Designing a minibinder for a putative GNAT family N-acyltransferase

The target is a putative GNAT family N-acyltransferase from Sinobacterium.

Target sequence: MTTLNSSKIKVQPVNWFNYQKELTEIRTKVFIEEQSCPPDEEWDEYDRSSKHFIAYQDDIVLGCGRLMESGQIGRMAVYKHARGLGVGGAILATIVKYCAANNIENVMLNAQTHAIGFYQRYGFEATGDTFMEAGIPHQKMTLSN

Starting binder sequence: MQSFPPTPESYRFLWRLRDIAKSIDDLDEVRRRQLEELERVRREMGADDPFYRMLEEVLADDELFRQFVESFRTAKGLSHTVI

The predicted pose of the binder on its target:
């Protein structure tokens, strides 16, 4: 076991019930306040049953992600001040490791087309045709073994 | 179809188009109102913004328009990523 440096990004799998406050704060700030997402589009029935992931550095919350029971990844959010620093990658890498450790198959996501390159670095491949989701072009991506 | 990173302004505009699509059943009326909003923003921002040009193409094509409207009516939250 290596000694963790306080400057390293740490990602923790969490349950909705125990971390609802933190998760809602991140997603409200990033999706609702910054991106003007209607609240009725942001919160859905899957939050309670999903595995969630929170990224920290030196006990400072940086962002989050969601893995639905179906294997669908979504709700990837990083605070503005922490973007471009590898936080999103750390979250995604942790989700992928979690899926492998828990035998979760059919891991997938719907990527906005400008973000496909990011997911490709973590083993995802785009499949099928481009489609519109909430008015933005997307493509389904699946995890390759 | 070209890929453009959404901005907060482009998201706010999309949410206005979404509200039109969800509040009105008649697709002809939806298209008319969405075109009105797009024309207003295009006058303010100029003709060369690729995001609004893409939407102009979408609203002008019957098949793309139907897919566009359905994407708001059937969506259960956004599959967006902000990293």
């Amino acid at each position: 076991m290596t000694t963790l440096n306080s400057s390293k990004i740490k990602v923790q799998p969490v349950n909705w019930f125990n971390y609802q406050k933190e998760l809602t704060e991140i997603r409200t700030k990033v999706f609702i306040e910054e991106q003007s997402c209607p609240p009725d589009e942001e919160w859905d029935e899957y939050d309670r049953s999903s595995k969630h992931f929170i990224a920290y550095q030196d006990d400072i919350v940086l962002g989050c992600g969601r893995l639905m029971e179906s294997g669908q990844i979504g709700r990837m959010a990083v605070y503005k001040h922490a973007r471009g620093l590898g936080v999103g990658g750390a979250i995604l890498a942790t989700i992928v490791k979690y899926c492998a450790a828990n035998n979760i198959e059919n891991v997938m996501l719907n990527a906005q087309t400008h973000a496909i390159g990011f997911y490709q670095r973590y083993g995802f491949e785009a499949t099928g045709d481009t489609f519109m989701e909430a008015g933005i072009p997307h493509q389904k991506m699946t995890l390759s073994n | 179809m070209q890929s453009f990173p959404p901005t907060p302004e482009s998201y706010r505009f999309l949410w206005r188009l979404r509200d039109i699509a969800k509040s009105i059943d008649d697709l002809d009326e939806v298209r008319r109102r969405q075109l009105e909003e797009l024309e207003r923003v295009r006058r303010e921002m100029g003709a060369d913004d690729p995001f609004y040009r893409m939407l102009e193409e979408v609203l002008a094509d019957d098949e793309l328009f139907r897919q566009f409207v359905e994407s708001f009516r059937t969506a259960k939250g956004l599959s967006h990523t902000v990293i």

All structures and changes in binding described here are computed predictions, not laboratory measurements.

1. What does I83L do at the binder's C-terminus? Result: The predicted effect is neutral. Isoleucine rests against target M76, V78, G88 and F118, while leucine, equally hydrophobic but differently branched, keeps only M76 and F118. New contacts elsewhere, including binder M54 with target P137, may compensate. The starting design remains the incumbent, the best design so far and the basis of the next mutant.

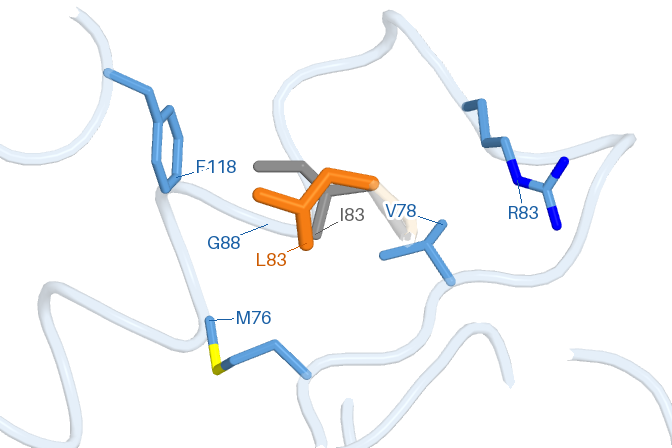
Binder mutation I83L beside target M76, V78, G88 and F118, with the old side chain gray, the new one orange and target residues blue. The close-ups each come from a single predicted structure, whose polar contacts are dashed; some don't hold up in repeat predictions, and the text doesn't count them.

2. How does the binder fare with Y11Q in helix 1 and F72Q in helix 4? Result: The pair has a negative predicted effect and is dropped. Binder Y11 lies against target Q35 and I136 and hydrogen bonds to Q112, while binder F72 covers target A134 and G135. The mutant cannot be placed reliably on the target. Losing aromatic surface is a plausible cause, but neither mutation can be singled out.

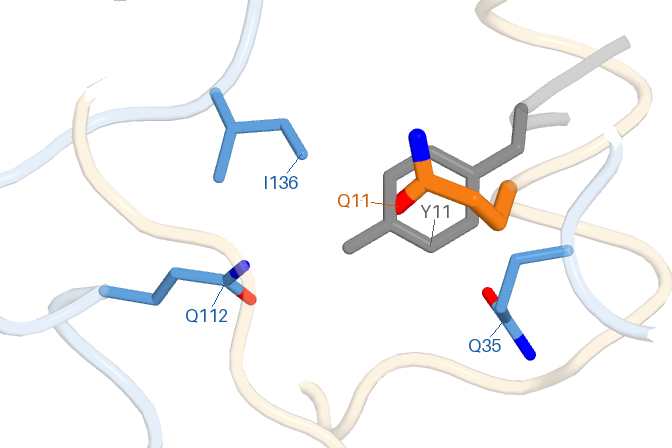
Y11Q with target Q35, Q112 and I136.

3. What happens with M1V at the N-terminus and R18F in helix 1? Result: The incumbent stays, as the predicted effect is neutral. Valine keeps the contact with target P137 and exchanges M132 for T130. Phenylalanine still touches target E41, but lacks arginine's contact with P38 and its salt bridges to D40 and E41. That charge pairing appears dispensable in this mutant.

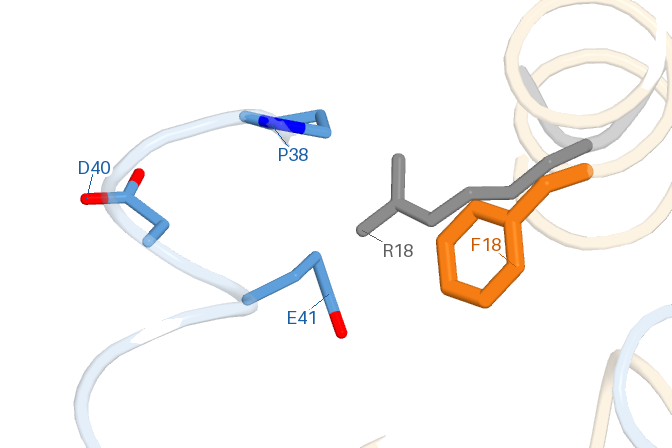
R18F beside target P38, D40 and E41.

4. Does H80F, in the binder's strand, make a difference? Result: Its predicted effect is neutral, and it is not kept. Both rings sit against target F31 and C37. Phenylalanine gives up histidine's hydrogen bond to target E42 and adds contact with Q35, so extra packing may offset the lost polar interaction.

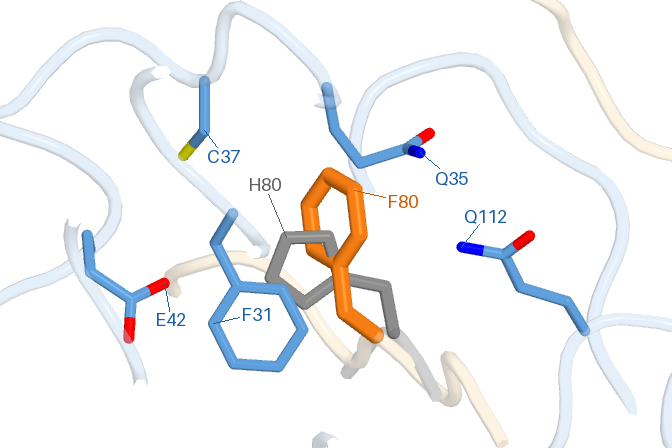
H80F among target F31, Q35, C37 and E42.

5. What comes of S71W in helix 4? Result: The predicted effect is negative, so serine stays. This small residue fits against target M132 and E133 and hydrogen bonds to the backbone of G135. With tryptophan, no dependable binding arrangement emerges. The large ring probably lacks room where the helix approaches the target so closely.

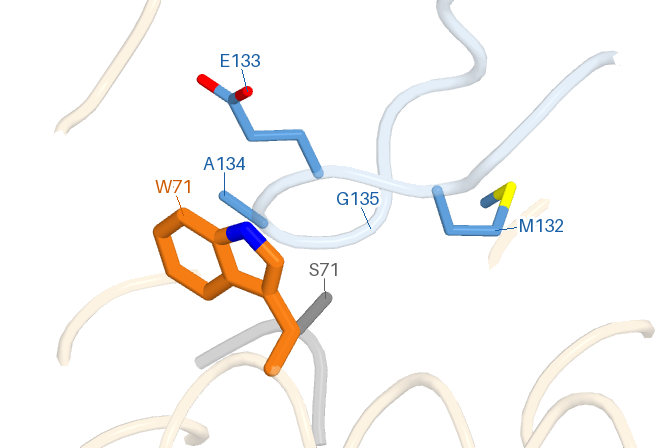
S71W alongside target M132, E133, A134 and G135.

6. How does the terminal position respond to an aromatic ring, I83Y? Result: With a neutral predicted effect, the mutant is set aside. Tyrosine leaves target M76, V78 and G88, keeps F118 and reaches A115, while its backbone hydrogen bonds to that of target G84. The chain end seems free enough to settle a larger residue differently.

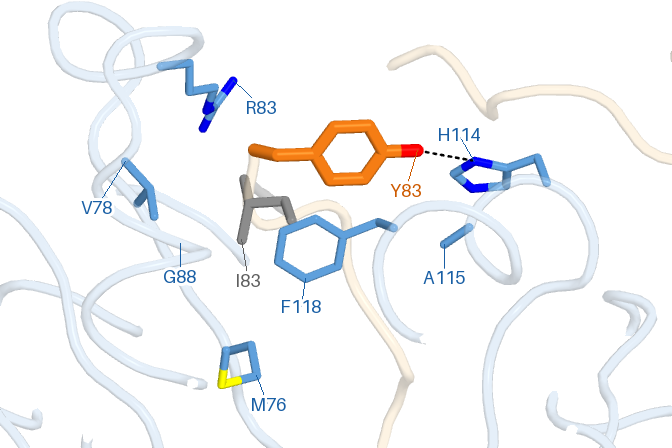
I83Y with target M76, V78, G88, A115 and F118.

7. What about a smaller residue there, I83V? Result: This too is neutral in predicted effect, and the incumbent stands. Valine reaches target M76, V78, G88 and F118 just as isoleucine does, which suggests that isoleucine's extra carbon adds little.

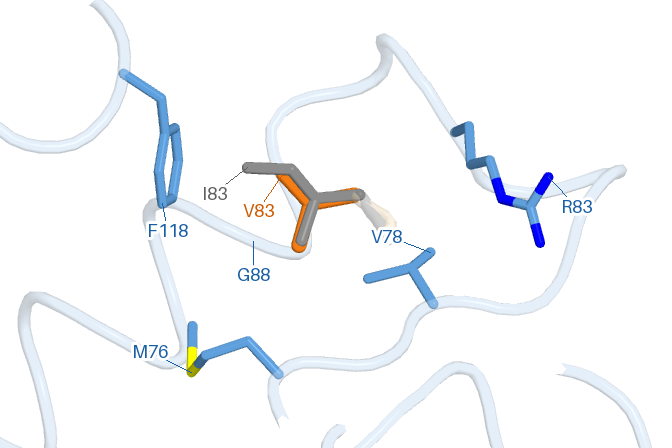
I83V near target M76, V78, G88 and F118.

8. What follows from M1F together with L78E, in the loop before the binder's strand? Result: Their joint predicted effect is neutral, and neither is kept. Phenylalanine at position 1 retains target P137 and shifts from M132 to T130. Binder L78 touches target C37 and A134, with a backbone hydrogen bond to R75. Glutamate instead lies by target N110 and E133 and hydrogen bonds to Q72, N110 and, through its backbone, H138. The loop apparently finds polar partners to replace its nonpolar ones.

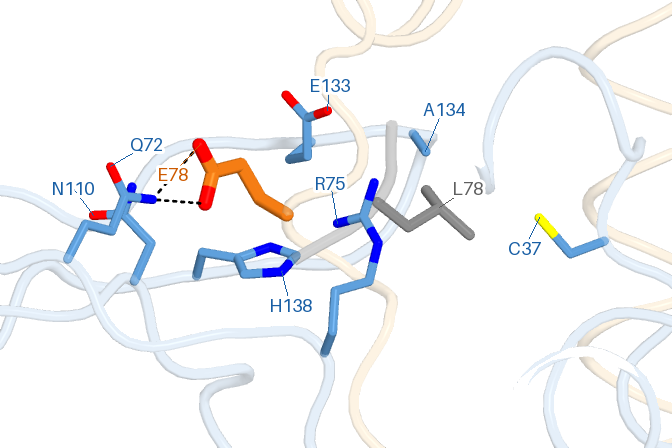
L78E among target C37, Q72, R75, N110, E133, A134 and H138.

9. How do L14Y in helix 1 and H80R in the strand perform together? Result: The predicted effect is negative, and the incumbent holds. Binder L14 nestles against target G135 and I136, while binder H80 meets target F31, C37 and E42. Both replacements are larger, so crowding is possible, but the mutant's placement is too uncertain to show new contacts or assign responsibility.

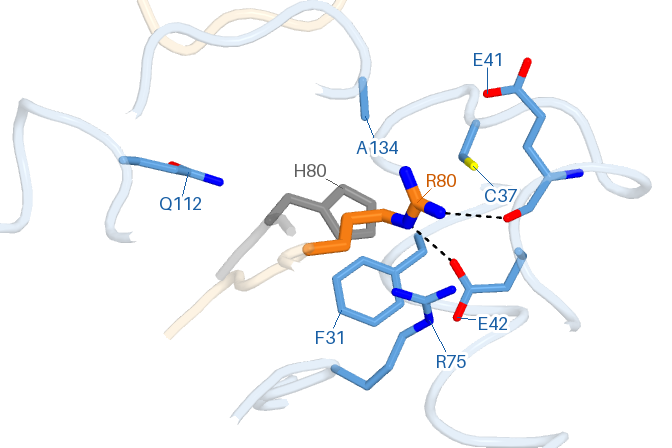
H80R with target F31, C37, E41, E42 and R75.

10. What does the small polar side chain of L78S do in the loop? Result: The mutation has a neutral predicted effect and is not adopted. In place of leucine's contacts with target C37 and A134, serine only grazes Q72, R75, N110 and E133. The backbone of neighbouring binder G77 takes up a hydrogen bond to target R75. A large hydrophobic residue seems unnecessary at position 78.

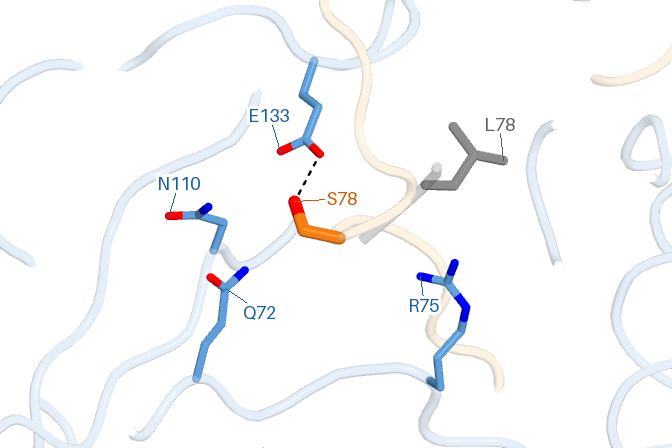
L78S near target Q72, R75, N110 and E133, with the old binder laid onto the new pose.

11. Does trimming a helix 1 side chain with R12A matter? Result: The predicted effect is neutral, leaving the incumbent in place. Arginine leans on target S36, whereas alanine scarcely reaches Q35 and S36. Either that contact is minor, or new hydrogen bonds between binder S79 and target E133 make up for it.

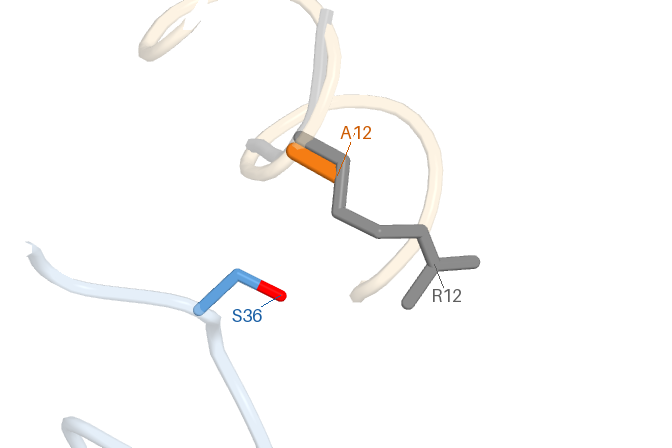
R12A next to target S36.

12. What happens when W15F in helix 1 accompanies K76L in the loop after helix 4? Result: The combination is negative in predicted effect and is discarded. Binder W15 spreads over target S36, C37, P38 and A134 and hydrogen bonds to the backbone of Q35 and S36. Binder K76 forms a salt bridge with target E45. No reliable complex is predicted for the mutant. Phenylalanine lacks tryptophan's ring NH and leucine lacks lysine's charge, so either loss could contribute.

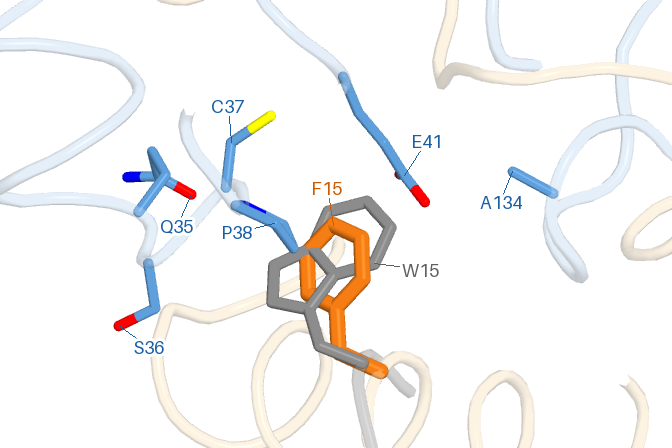
W15F with target Q35, S36, C37, P38 and A134.

13. How does K76R, which keeps the positive charge, compare? Result: Here the predicted effect is neutral, and lysine is retained. Arginine loses the salt bridge to target E45 and merely brushes E133. That bridge thus looks dispensable, which casts suspicion on W15F in the previous mutant, although leucine at 76 could have a cost of its own.

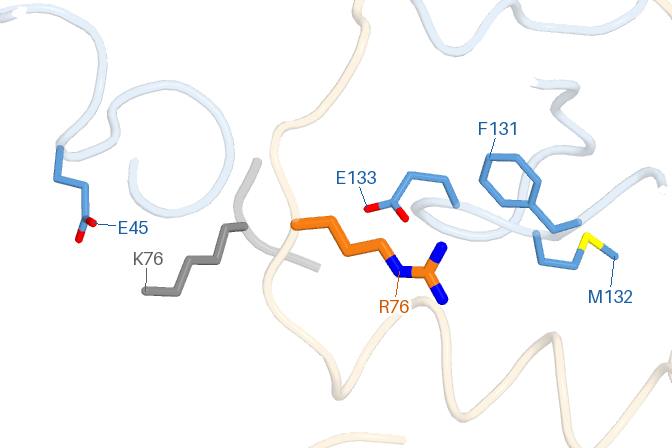
K76R with target E45, F131, M132 and E133.

14. What do M1R and S3A do in the N-terminal loop? Result: Together they give a neutral predicted effect, so the incumbent is unchanged. Binder M1 touches target M132 and P137, and binder S3 hydrogen bonds to target T113 and the backbone of H114. Neither replacement holds a lasting contact, though binder M54 now meets target P137. The original side chains at positions 1 and 3 appear to contribute little.

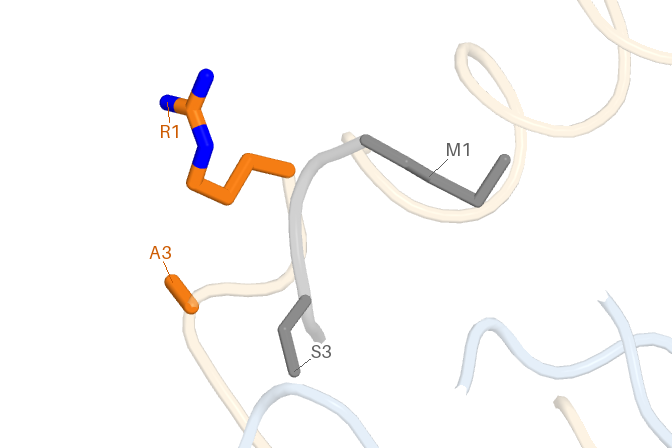
S3A and M1R, with the old binder laid onto the new pose and no target residue close enough to draw.

15. What does pairing H80R in the strand with I83L at the C-terminus bring? Result: The predicted effect is positive, and this mutant becomes the incumbent. Where histidine bonds to target E42, arginine reaches the backbone of E41 and still touches C37, despite sitting near the like charge of target R75. Leucine keeps only target M76. Elsewhere, binder M54, V58 and G77 gain contacts with target P137, M132 and R75, respectively. Since I83L alone is neutral, arginine probably supplies the gain, by itself or in cooperation with leucine. That makes L14Y the likelier liability in mutant 9.

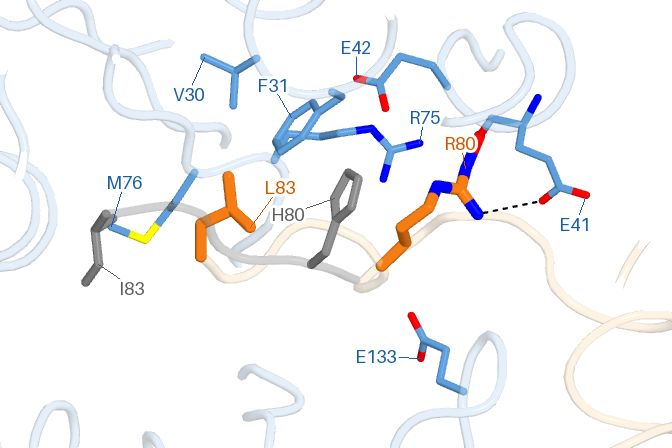
H80R and I83L among target F31, E41, E42, R75 and M76.

16. On this new background, what does M54F in helix 3 do? Result: The predicted effect is strongly positive, and M54F joins H80R and I83L in the incumbent. Methionine and phenylalanine both contact target P137, but a flat aromatic face may fit the proline ring better than a flexible chain does. The N-terminal loop may help too, since binder M1 gains target T130 and M132, and binder F4 gains target I136. Binder P8 and R12 meanwhile lose touch with target E34 and S36.

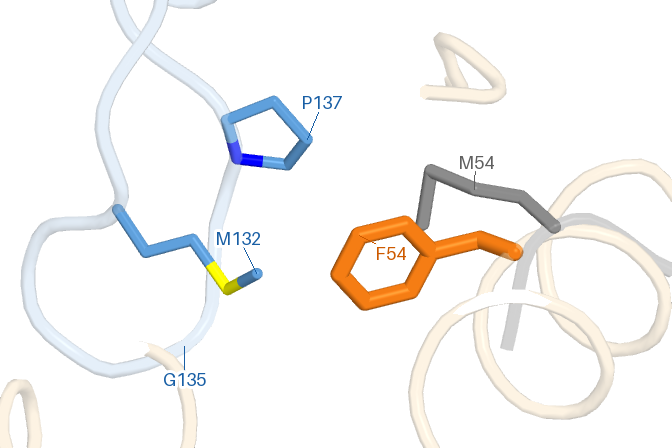
M54F beside target M132, G135 and P137.

17. What is the effect of adding a hydroxyl in helix 4 with F72Y? Result: A strongly negative predicted effect rules this mutant out. Tyrosine keeps phenylalanine's contacts with target A134 and G135 and adds a hydrogen bond to the A134 backbone, so the local contacts do not explain the drop. Farther away, binder F4 loses target I136 and P137, and binder M1 loses target T130. Accommodating the hydroxyl may shift how the binder sits.

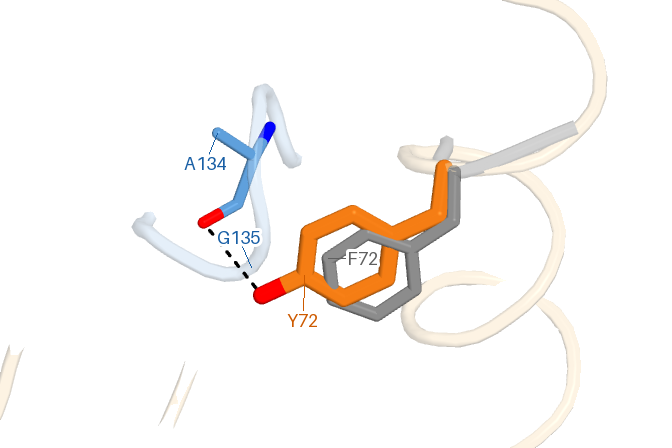
F72Y against target A134 and G135.

18. How does A75S fare in the loop after helix 4? Result: Alanine stays, because the predicted effect is neutral. It has no consistent partner on the target, and serine only skims target E41, E133 and A134. The added hydroxyl seems to find little to engage.

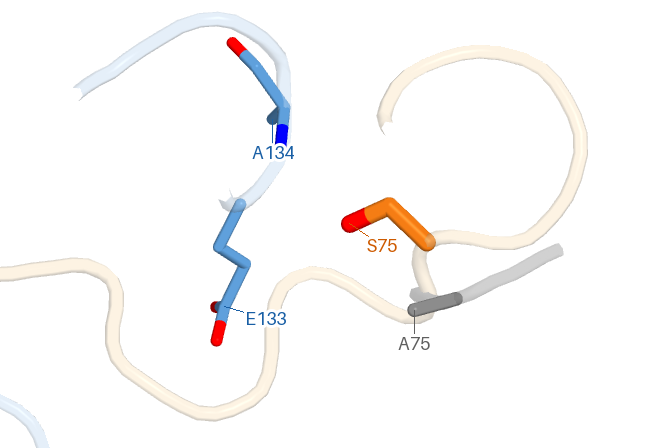
A75S near target E133 and A134.

19. What happens when R80E reverses the charge in the strand? Result: The predicted effect is negative, and arginine is kept. In the current incumbent, R80 touches target F31 and C37, hydrogen bonds to the E41 backbone, forms a salt bridge with E42 and pairs its backbone with target R75 and M76. Glutamate retains only the F31 contact and the M76 backbone bond. Although target R75 might seem to invite an acid, the shorter reach and possible repulsion from target E41 and E42 probably matter more.

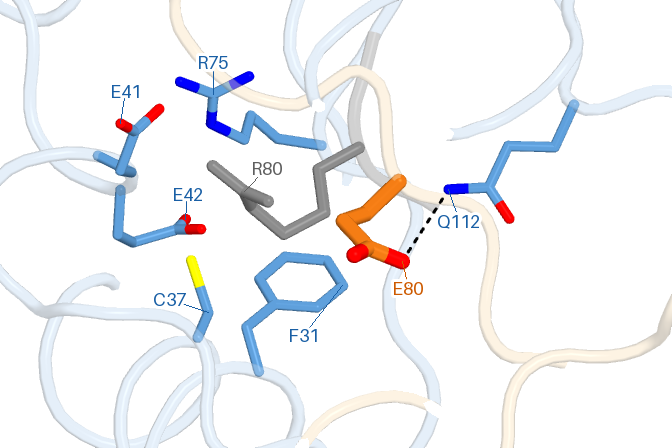
R80E among target F31, C37, E41, E42 and R75.

The best design overall is mutant 16, which carries M54F, H80R and I83L. Its predicted effect relative to the start is strongly positive, and its interface is modelled with confidence.

Final binder sequence: MQSFPPTPESYRFLWRLRDIAKSIDDLDEVRRRQLEELERVRREMGADDPFYRFLEEVLADDELFRQFVESFRTAKGLSRTVL

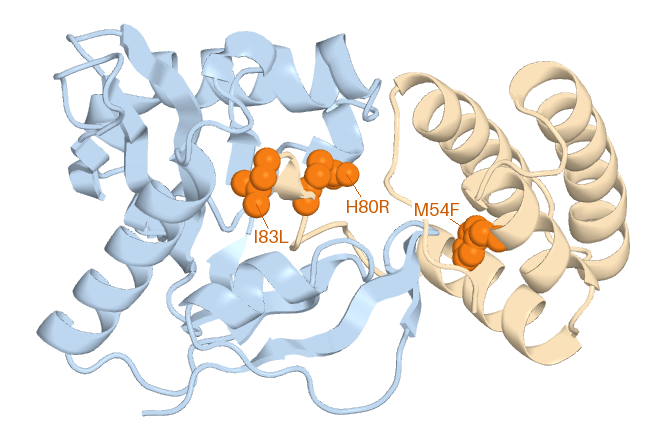
The whole final complex, with the target pale blue, the binder pale orange and the side chains changed by M54F, H80R and I83L as orange spheres.

What does this target want from a binder? Along target M132 to P137, the predictions favor close, largely nonpolar packing, supplied by binder F4, L14, F54, V58, F68 and F72 around a small S71. The clearest preferences are phenylalanine over methionine at 54 and phenylalanine over tyrosine at 72. Near target Q35 to P38, they favor keeping binder Y11 and W15, aromatic residues that also hydrogen bond, though the evidence for these and for L14 comes only from paired mutations.

The binder's strand pairs with the target backbone through R80 and V82. The predictions favor arginine at 80, within reach of target E41 and E42, in combination with leucine at 83. Position 83 otherwise accepts several hydrophobic or aromatic residues, and binder positions 1, 3, 12, 18, 75 and 78 tolerate the replacements tried. The changes they disfavor are tryptophan's bulk at 71, a hydroxyl on the ring at 72, an acid at 80 and, less certainly, disturbing the helix 1 face formed by Y11, L14 and W15.